Q: What surface does this nanobody cover on its target, a VOC family protein from Streptomyces?

The target, possibly one domain of the protein: MLGDSRGSSGDSVDDIDRAVGELAARGVVFERYEAFDQDAKGIAREAPGPAIAWFKDPAGNIVSVLQPNGT

The starting nanobody: QVQLVESGGGSVQAGGSLRLSCAASGKTDLIYGMGWFRQAPGKEREGVAALSTSDGSTYYADSVKGRFTVSLDNAKNTVYLQMNSLKPEDTALYYCAASHYFSRKLPFKLPYEYWGQGTQVTVSA

Predicted structure:
């Protein structure tokens, strides 16, 4: 019961391409930032950090989906 | 899953100094950017100082360069803002923020996901 804490920001996933695709299919609009190197889905993959994409919740807070390195 | 708690705010006369602390807890191993922001009443929130956790690079707003210093204590997961030569215009609510991403191009425009509650700094003339 106490495994996942889905109400928190920064959701880790094991396949970010799939996770972003599924969220986009549900109508989630991923944020794009002019200065960042993001692919067509909005995923940034610059080292040393994880592969990551962002969207806003209904209140306007930044929420990320990320794939930790080595996953 | 990252919590940020600021402390160290207070009242000081112009020319004085304060040191703010931001203790990070939770899953901090994927935090790559940390920053200090401030907001005075009736004004937009603005970036003050930012730091890359990967290489320790620091960045400052022009209005605070030479007066403020941001630093990181990795062992304590704590970011500090040393504020010297304080001016009345530095009066604001100061926030710590953290991001899973860092870019040196726009250190104050990162997608900061986690925010502290803020700590008040008041500088009297």
């Amino acid at each position: 019961m106490l495994g996942d804490s889905r109400g928190s920001s920064g959701d880790s996933v094991d396949d970010i391409d799939r996770a972003v695709g599924e969220l986009a299919a549900r109508g989630v609009v991923f944020e794009r930032y002019e200065a960042f190197d993001q692919d067509a889905k909005g995923i940034a993959r610059e080292a040393p950090g994880p592969a990551i994409a962002w969207f806003k919740d209904p209140a306007g807070n930044i929420v990320s989906v990320l794939q930790p390195n080595g996953t | 899953q990252v919590q940020l708690v600021e402390s160290g705010g207070g009242s000081v006369q112009a020319g004085g100094s304060l040191r703010l602390s931001c203790a990070a807890s939770g899953k901090t191993d994927l935090i790559y950017g940390m920053g200090w922001f401030r907001q005075a009443p009736g004004k937009e929130r603005e970036g003050v100082a930012a730091l890359s956790t990967s290489d320790g690079s620091t960045y400052y707003a022009d209005s605070v360069k030479g007066r403020f210093t941001v630093s990181l204590d990795n062992a304590k997961n704590t970011v500090y803002l040393q504020m010297n030569s304080l001016k009345p215009e530095d009066t604001a609510l100061y926030y710590c923020a953290a991001s899973h991403y860092f870019s040196r191009k726009l250190p104050f425009k990162l997608p900061y996901e986690y925010w502290g509650q803020g700590t008040q700094v008041t500088v009297s003339a």

A: It covers a largely hydrophobic patch of target strands, including Ile52, Trp54 and Ile62 to Ser64, and loops bearing Ser9, Tyr33 to Phe36 and Pro48 to Pro50. Nanobody numbering is sequential, not an antibody scheme. All structures and binding changes here are computed, with no measurement to confirm them.

Q: What do the nanobody mutations Tyr101Val and Arg104Lys do in CDR3?

A: They are predicted to stabilize the complex and become the incumbent, the best design so far. Valine keeps the target's Phe36 and Trp54, giving up Ala44 and a hydrogen bond to Glu46. A compact hydrophobe may suffice beside those rings. Position 104 has no lasting contact either way, though neither mutation is isolated.

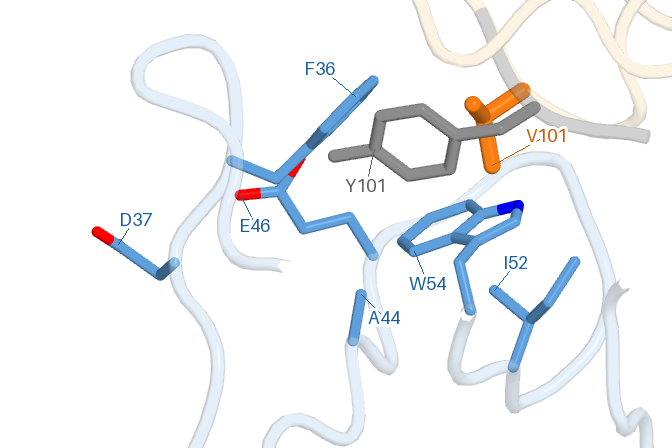
Tyr101Val near target Phe36, Glu46 and Trp54, with the old side chain gray, the new orange and target residues blue. Dashes in these pictures mark polar contacts in a single prediction; the text counts only contacts that most of the models share.

Q: And Leu110Ile with Tyr114His, also in CDR3?

A: This pair comes out ahead in the prediction and is carried forward. Isoleucine lies against the target's Phe36 as leucine does, while histidine loses tyrosine's contact and backbone hydrogen bond with target Ser9. The contacts don't explain the gain.

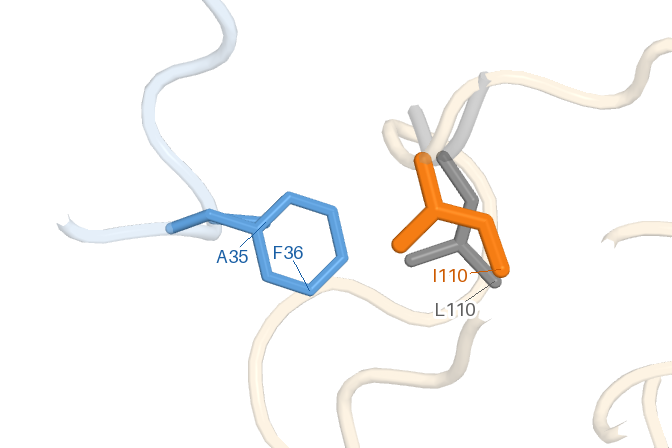
Leu110Ile beside target Ala35 and Phe36.

Q: What about Tyr32Pro in CDR1 with Glu113Leu in CDR3?

A: The predicted effect is strongly negative. Proline abandons the target's Pro48, Gly49 and Pro50, which tyrosine covers. Leucine reaches target Ile62 and Val63 but cannot make glutamate's hydrogen bonds to the side chain and backbone of Ser64. Either loss could matter.

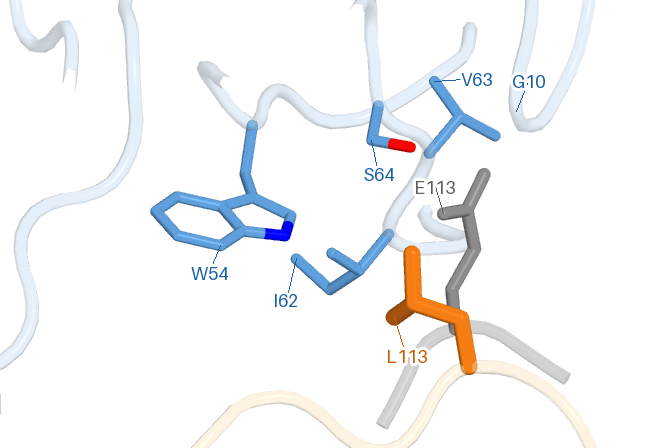
Glu113Leu near target Ile62, Val63 and Ser64.

Q: How does Lys27Ser in CDR1 fare with Ile110Phe?

A: It comes out behind in the prediction. Neither residue at 27 engages the target consistently. Phenylalanine adds target Ala35 to Phe36, but the binder's His100 loses Ile52 and its Pro111 loses Phe36. The larger ring may displace its neighbours.

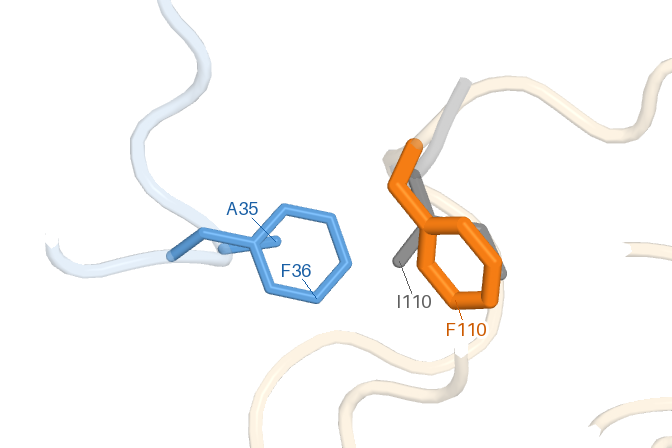
Ile110Phe beside target Ala35 and Phe36.

Q: Suppose Val101Tyr is paired with Ile110Pro?

A: That is predicted to destabilize the complex greatly. The restored tyrosine touches target Ala44, Gly49, Ile52 and Trp54, but not Phe36. Proline still meets Phe36, yet the nanobody sits differently. Tyrosine's bulk or proline's backbone constraint could be reshaping CDR3.

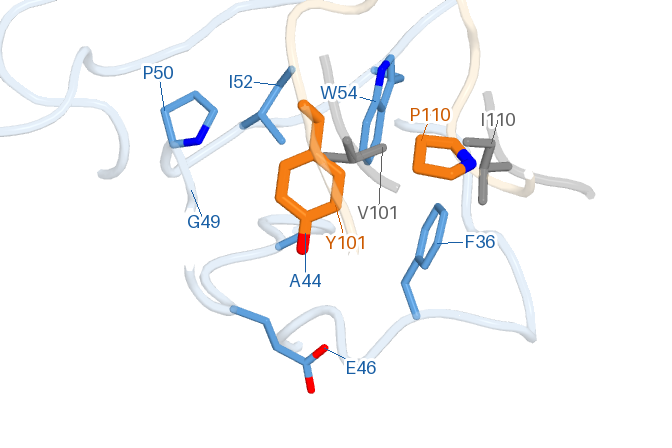
Val101Tyr and Ile110Pro with target Phe36, Ala44, Ile52 and Trp54.

Q: What happens with Lys27Gln and, in CDR3, Ser103Leu?

A: The trial falls far behind in the prediction. Position 27 remains unengaged. Leucine touches target Ala35 as well as serine's partner Phe36, but the binder moves, and its Glu113 loses the Ser64 backbone hydrogen bond while gaining one to Trp54. Space at 103 may be limited.

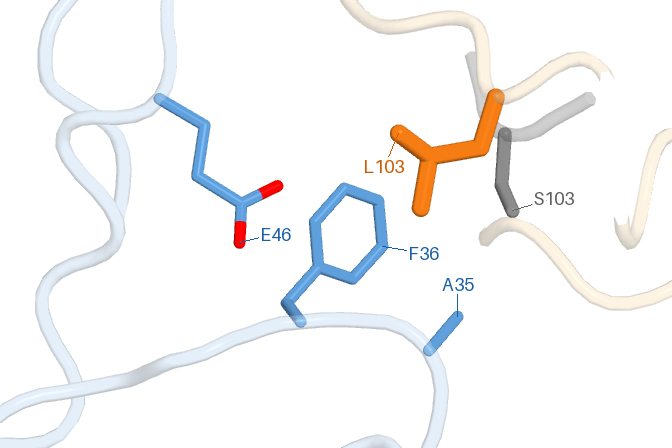
Ser103Leu near target Ala35, Phe36 and Glu46.

Q: And Pro111Leu with Glu113Gln, both in CDR3?

A: The predicted effect is strongly negative. In the incumbent, proline nestles among target Tyr33, Phe36, Trp54 and Ile62, while glutamate hydrogen-bonds to Ser64. The mutant cannot be placed reliably, so its contacts are unknown.

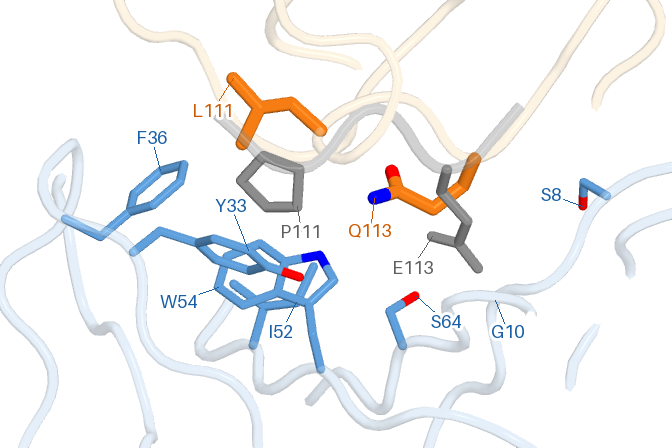
Glu113Gln and Pro111Leu with target Tyr33, Phe36, Trp54 and Ser64.

Q: What of Ser54Trp in the nanobody's CDR2, with Ile110Tyr?

A: Together they are predicted to destabilize the complex severely. Tryptophan touches only target Pro48, as serine does. Tyrosine spreads across target Tyr33, Ala35 and Phe36, but the binder repositions, and its His100 and Pro111 lose the same partners as with Phe110. That repetition suggests an aromatic ring at 110 crowds the interface.

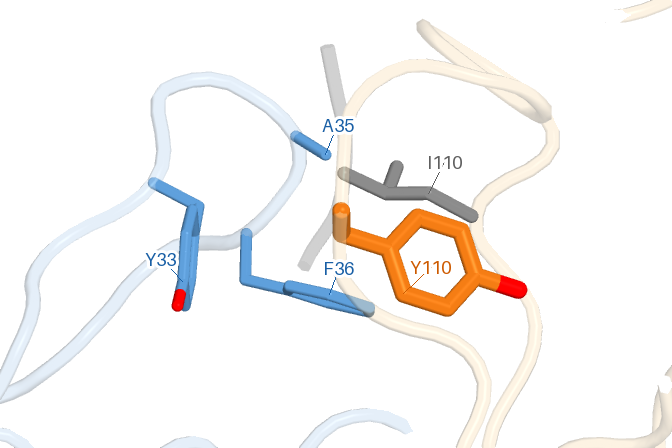
Ile110Tyr beside target Tyr33, Ala35 and Phe36.

Q: How about Lys27Leu with Pro111Leu?

A: It comes out far behind in the prediction. Again no trustworthy arrangement emerges, this time with Glu113 intact. Since Lys27 has no stable target partner, suspicion falls on the shared mutation, which removes proline's compact ring from among the target's aromatics.

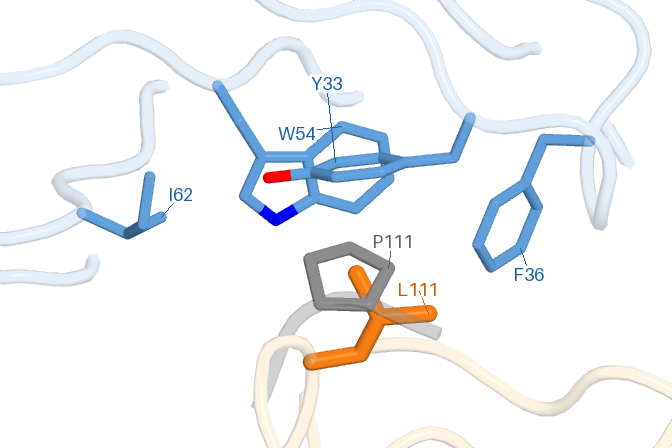
Pro111Leu among target Tyr33, Phe36, Trp54 and Ile62.

Q: And Pro111Tyr with Glu113Thr?

A: The prediction shows a large negative effect. Tyrosine keeps the target's three aromatics and adds a hydrogen bond from its backbone to Trp54, but loses Ile62. Threonine's backbone bonds to target Ser9, while the Ser64 bonds vanish and the binder shifts. The new bonds apparently don't compensate.

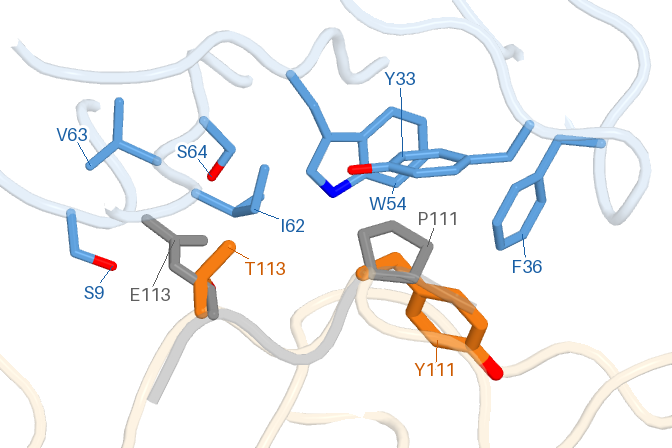
Glu113Thr and Pro111Tyr with target Ser9, Phe36, Trp54 and Ser64.

Q: What do Tyr32Phe and Val101Ile do?

A: They are predicted to destabilize the complex. Phenylalanine still covers target Pro48 to Pro50, and isoleucine adds Glu46 and Ile52 to valine's partners. The contacts offer no clear cause, though the missing hydroxyl or extra bulk could contribute.

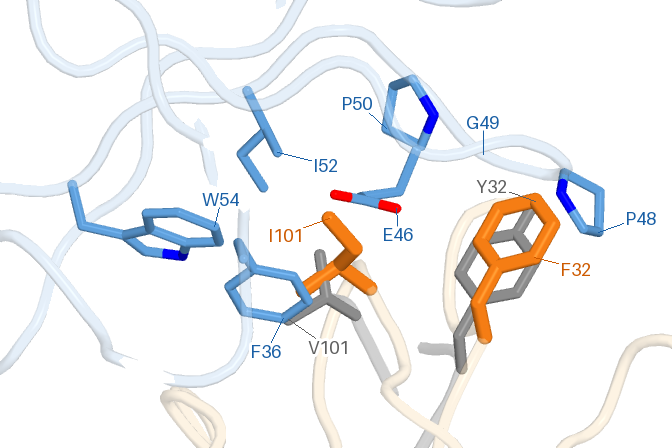
Val101Ile and Tyr32Phe with target Phe36, Pro48, Pro50 and Trp54.

Q: And Leu30Val with Tyr32Gln, both in CDR1?

A: The pair comes out behind in the prediction. The shorter valine no longer reaches target Pro68, and glutamine merely grazes Pro50 where tyrosine covers Pro48 to Pro50. These target prolines probably favor broad nonpolar surfaces.

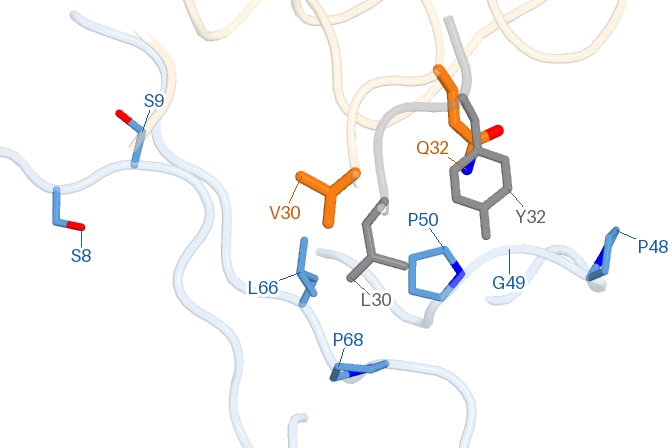
Tyr32Gln and Leu30Val near target Pro48, Pro50 and Pro68.

Q: How do Tyr32Arg and Glu113Ser fare?

A: Their predicted effect is negative. Arginine finds no lasting hold on the target's proline-rich loop. Serine touches target Ile62 but seems too short to bond with Ser64. The nanobody also moves, taking its Leu30 off Pro68.

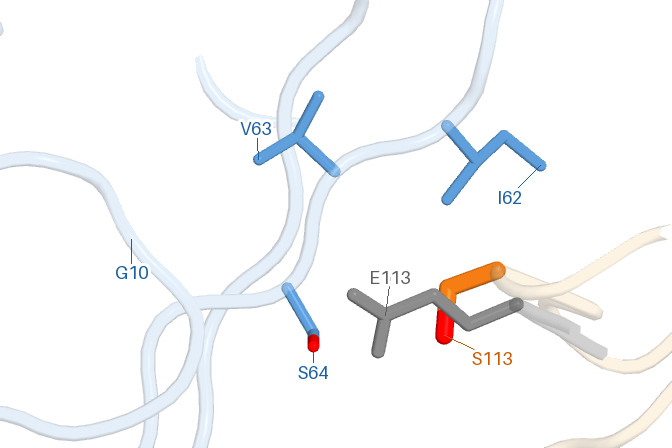
Glu113Ser near target Ile62, Val63 and Ser64.

Q: What about Tyr32His with Pro111Gly?

A: This trial trails the incumbent in the prediction. Histidine retains only target Gly49, losing both flanking prolines. Glycine only brushes target Tyr33, Trp54 and Ile62, probably leaving proline's space unfilled and the loop more flexible.

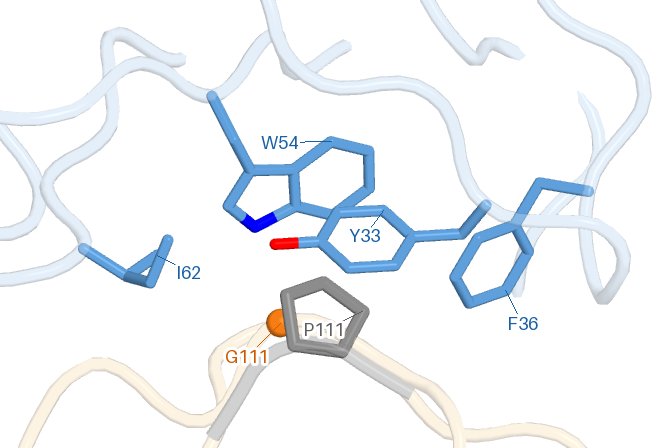
Pro111Gly among target Tyr33, Phe36, Trp54 and Ile62.

Q: And Leu106Met with His114Tyr, in CDR3?

A: They are predicted to stabilize the complex, making a new incumbent. Methionine keeps leucine's contacts with target Glu34 and Ala35, and its flexibility may suit that loop. The returning tyrosine touches target Ser9 again, and the binder's Glu113 regains Ile62. Credit cannot be divided, but the reversal hints that Ile110 drove the earlier gain made alongside His114.

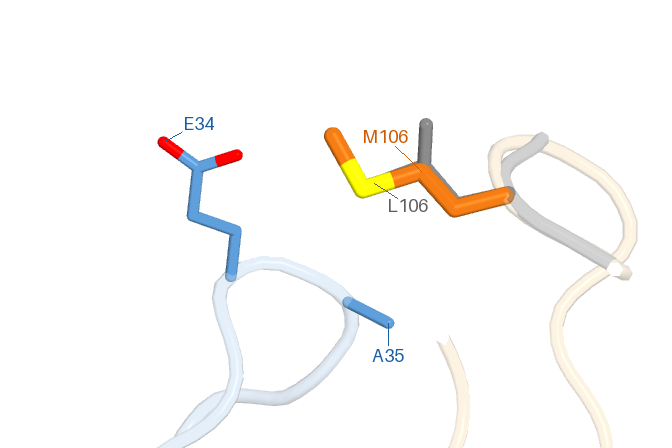
Leu106Met beside target Glu34 and Ala35.

Q: What happens with Leu30Gly and Ser103Val?

A: They come out behind in the prediction. Glycine gives up target Pro68, valine meets Phe36 as serine does, and the binder's Ser54 loses Pro48. As with Val30, shortening the leucine plausibly costs useful hydrophobic contact.

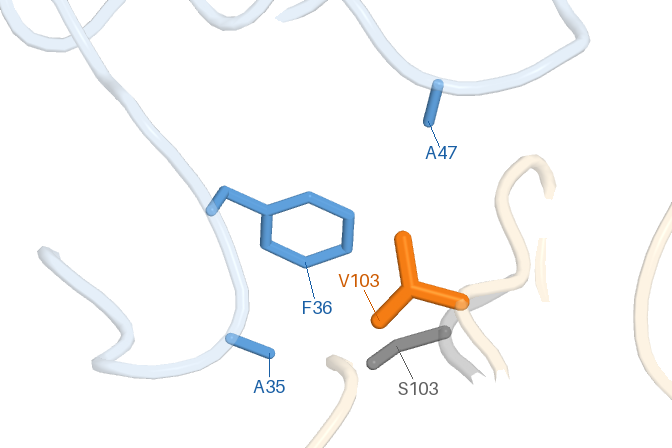
Ser103Val near target Ala35, Phe36 and Ala47.

Q: Which design is best overall?

A: The one carrying Tyr101Val, Arg104Lys, Leu106Met and Leu110Ile, with Tyr114 restored. It is predicted to be far ahead of the start, with moderate confidence in its modelled interface.

Its sequence: QVQLVESGGGSVQAGGSLRLSCAASGKTDLIYGMGWFRQAPGKEREGVAALSTSDGSTYYADSVKGRFTVSLDNAKNTVYLQMNSLKPEDTALYYCAASHVFSKKMPFKIPYEYWGQGTQVTVSA

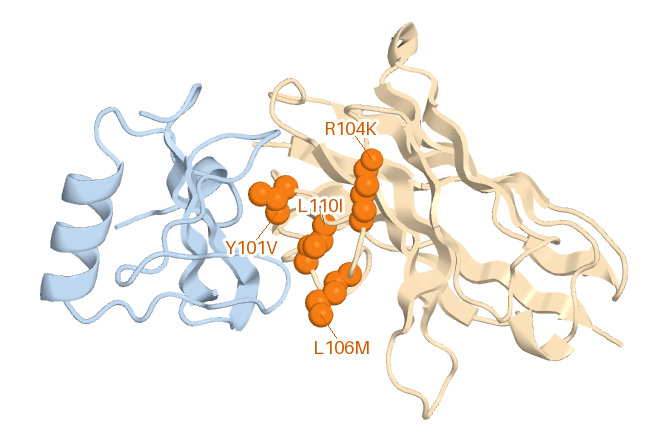
The final complex, with the target pale blue, the nanobody pale orange and side chains differing from the start as orange spheres.

Q: So what does this target want from a binder?

A: Every trial pairs mutations, so single-position preferences are inferences. The predictions favor compact nonpolar side chains against the target's aromatics: Pro111 among Tyr33, Phe36 and Trp54, Val101 against Phe36 and Trp54, and Ile110 beside Phe36. They favor Glu113 hydrogen-bonding to target Ser64, a small Ser103, and Met106 along Glu34 and Ala35, with His100 and Tyr114 retained against Ile52 and Ser9 respectively. In CDR1, they favor Tyr32 over the target's Pro48 to Pro50 and a leucine at 30 long enough to reach Pro68.

They argue against replacing Tyr32, Pro111 or Glu113, shortening Leu30, enlarging 101 or 103, and putting an aromatic ring or proline at 110. On this surface, a side chain that touches more of the target often accompanies weaker predicted binding.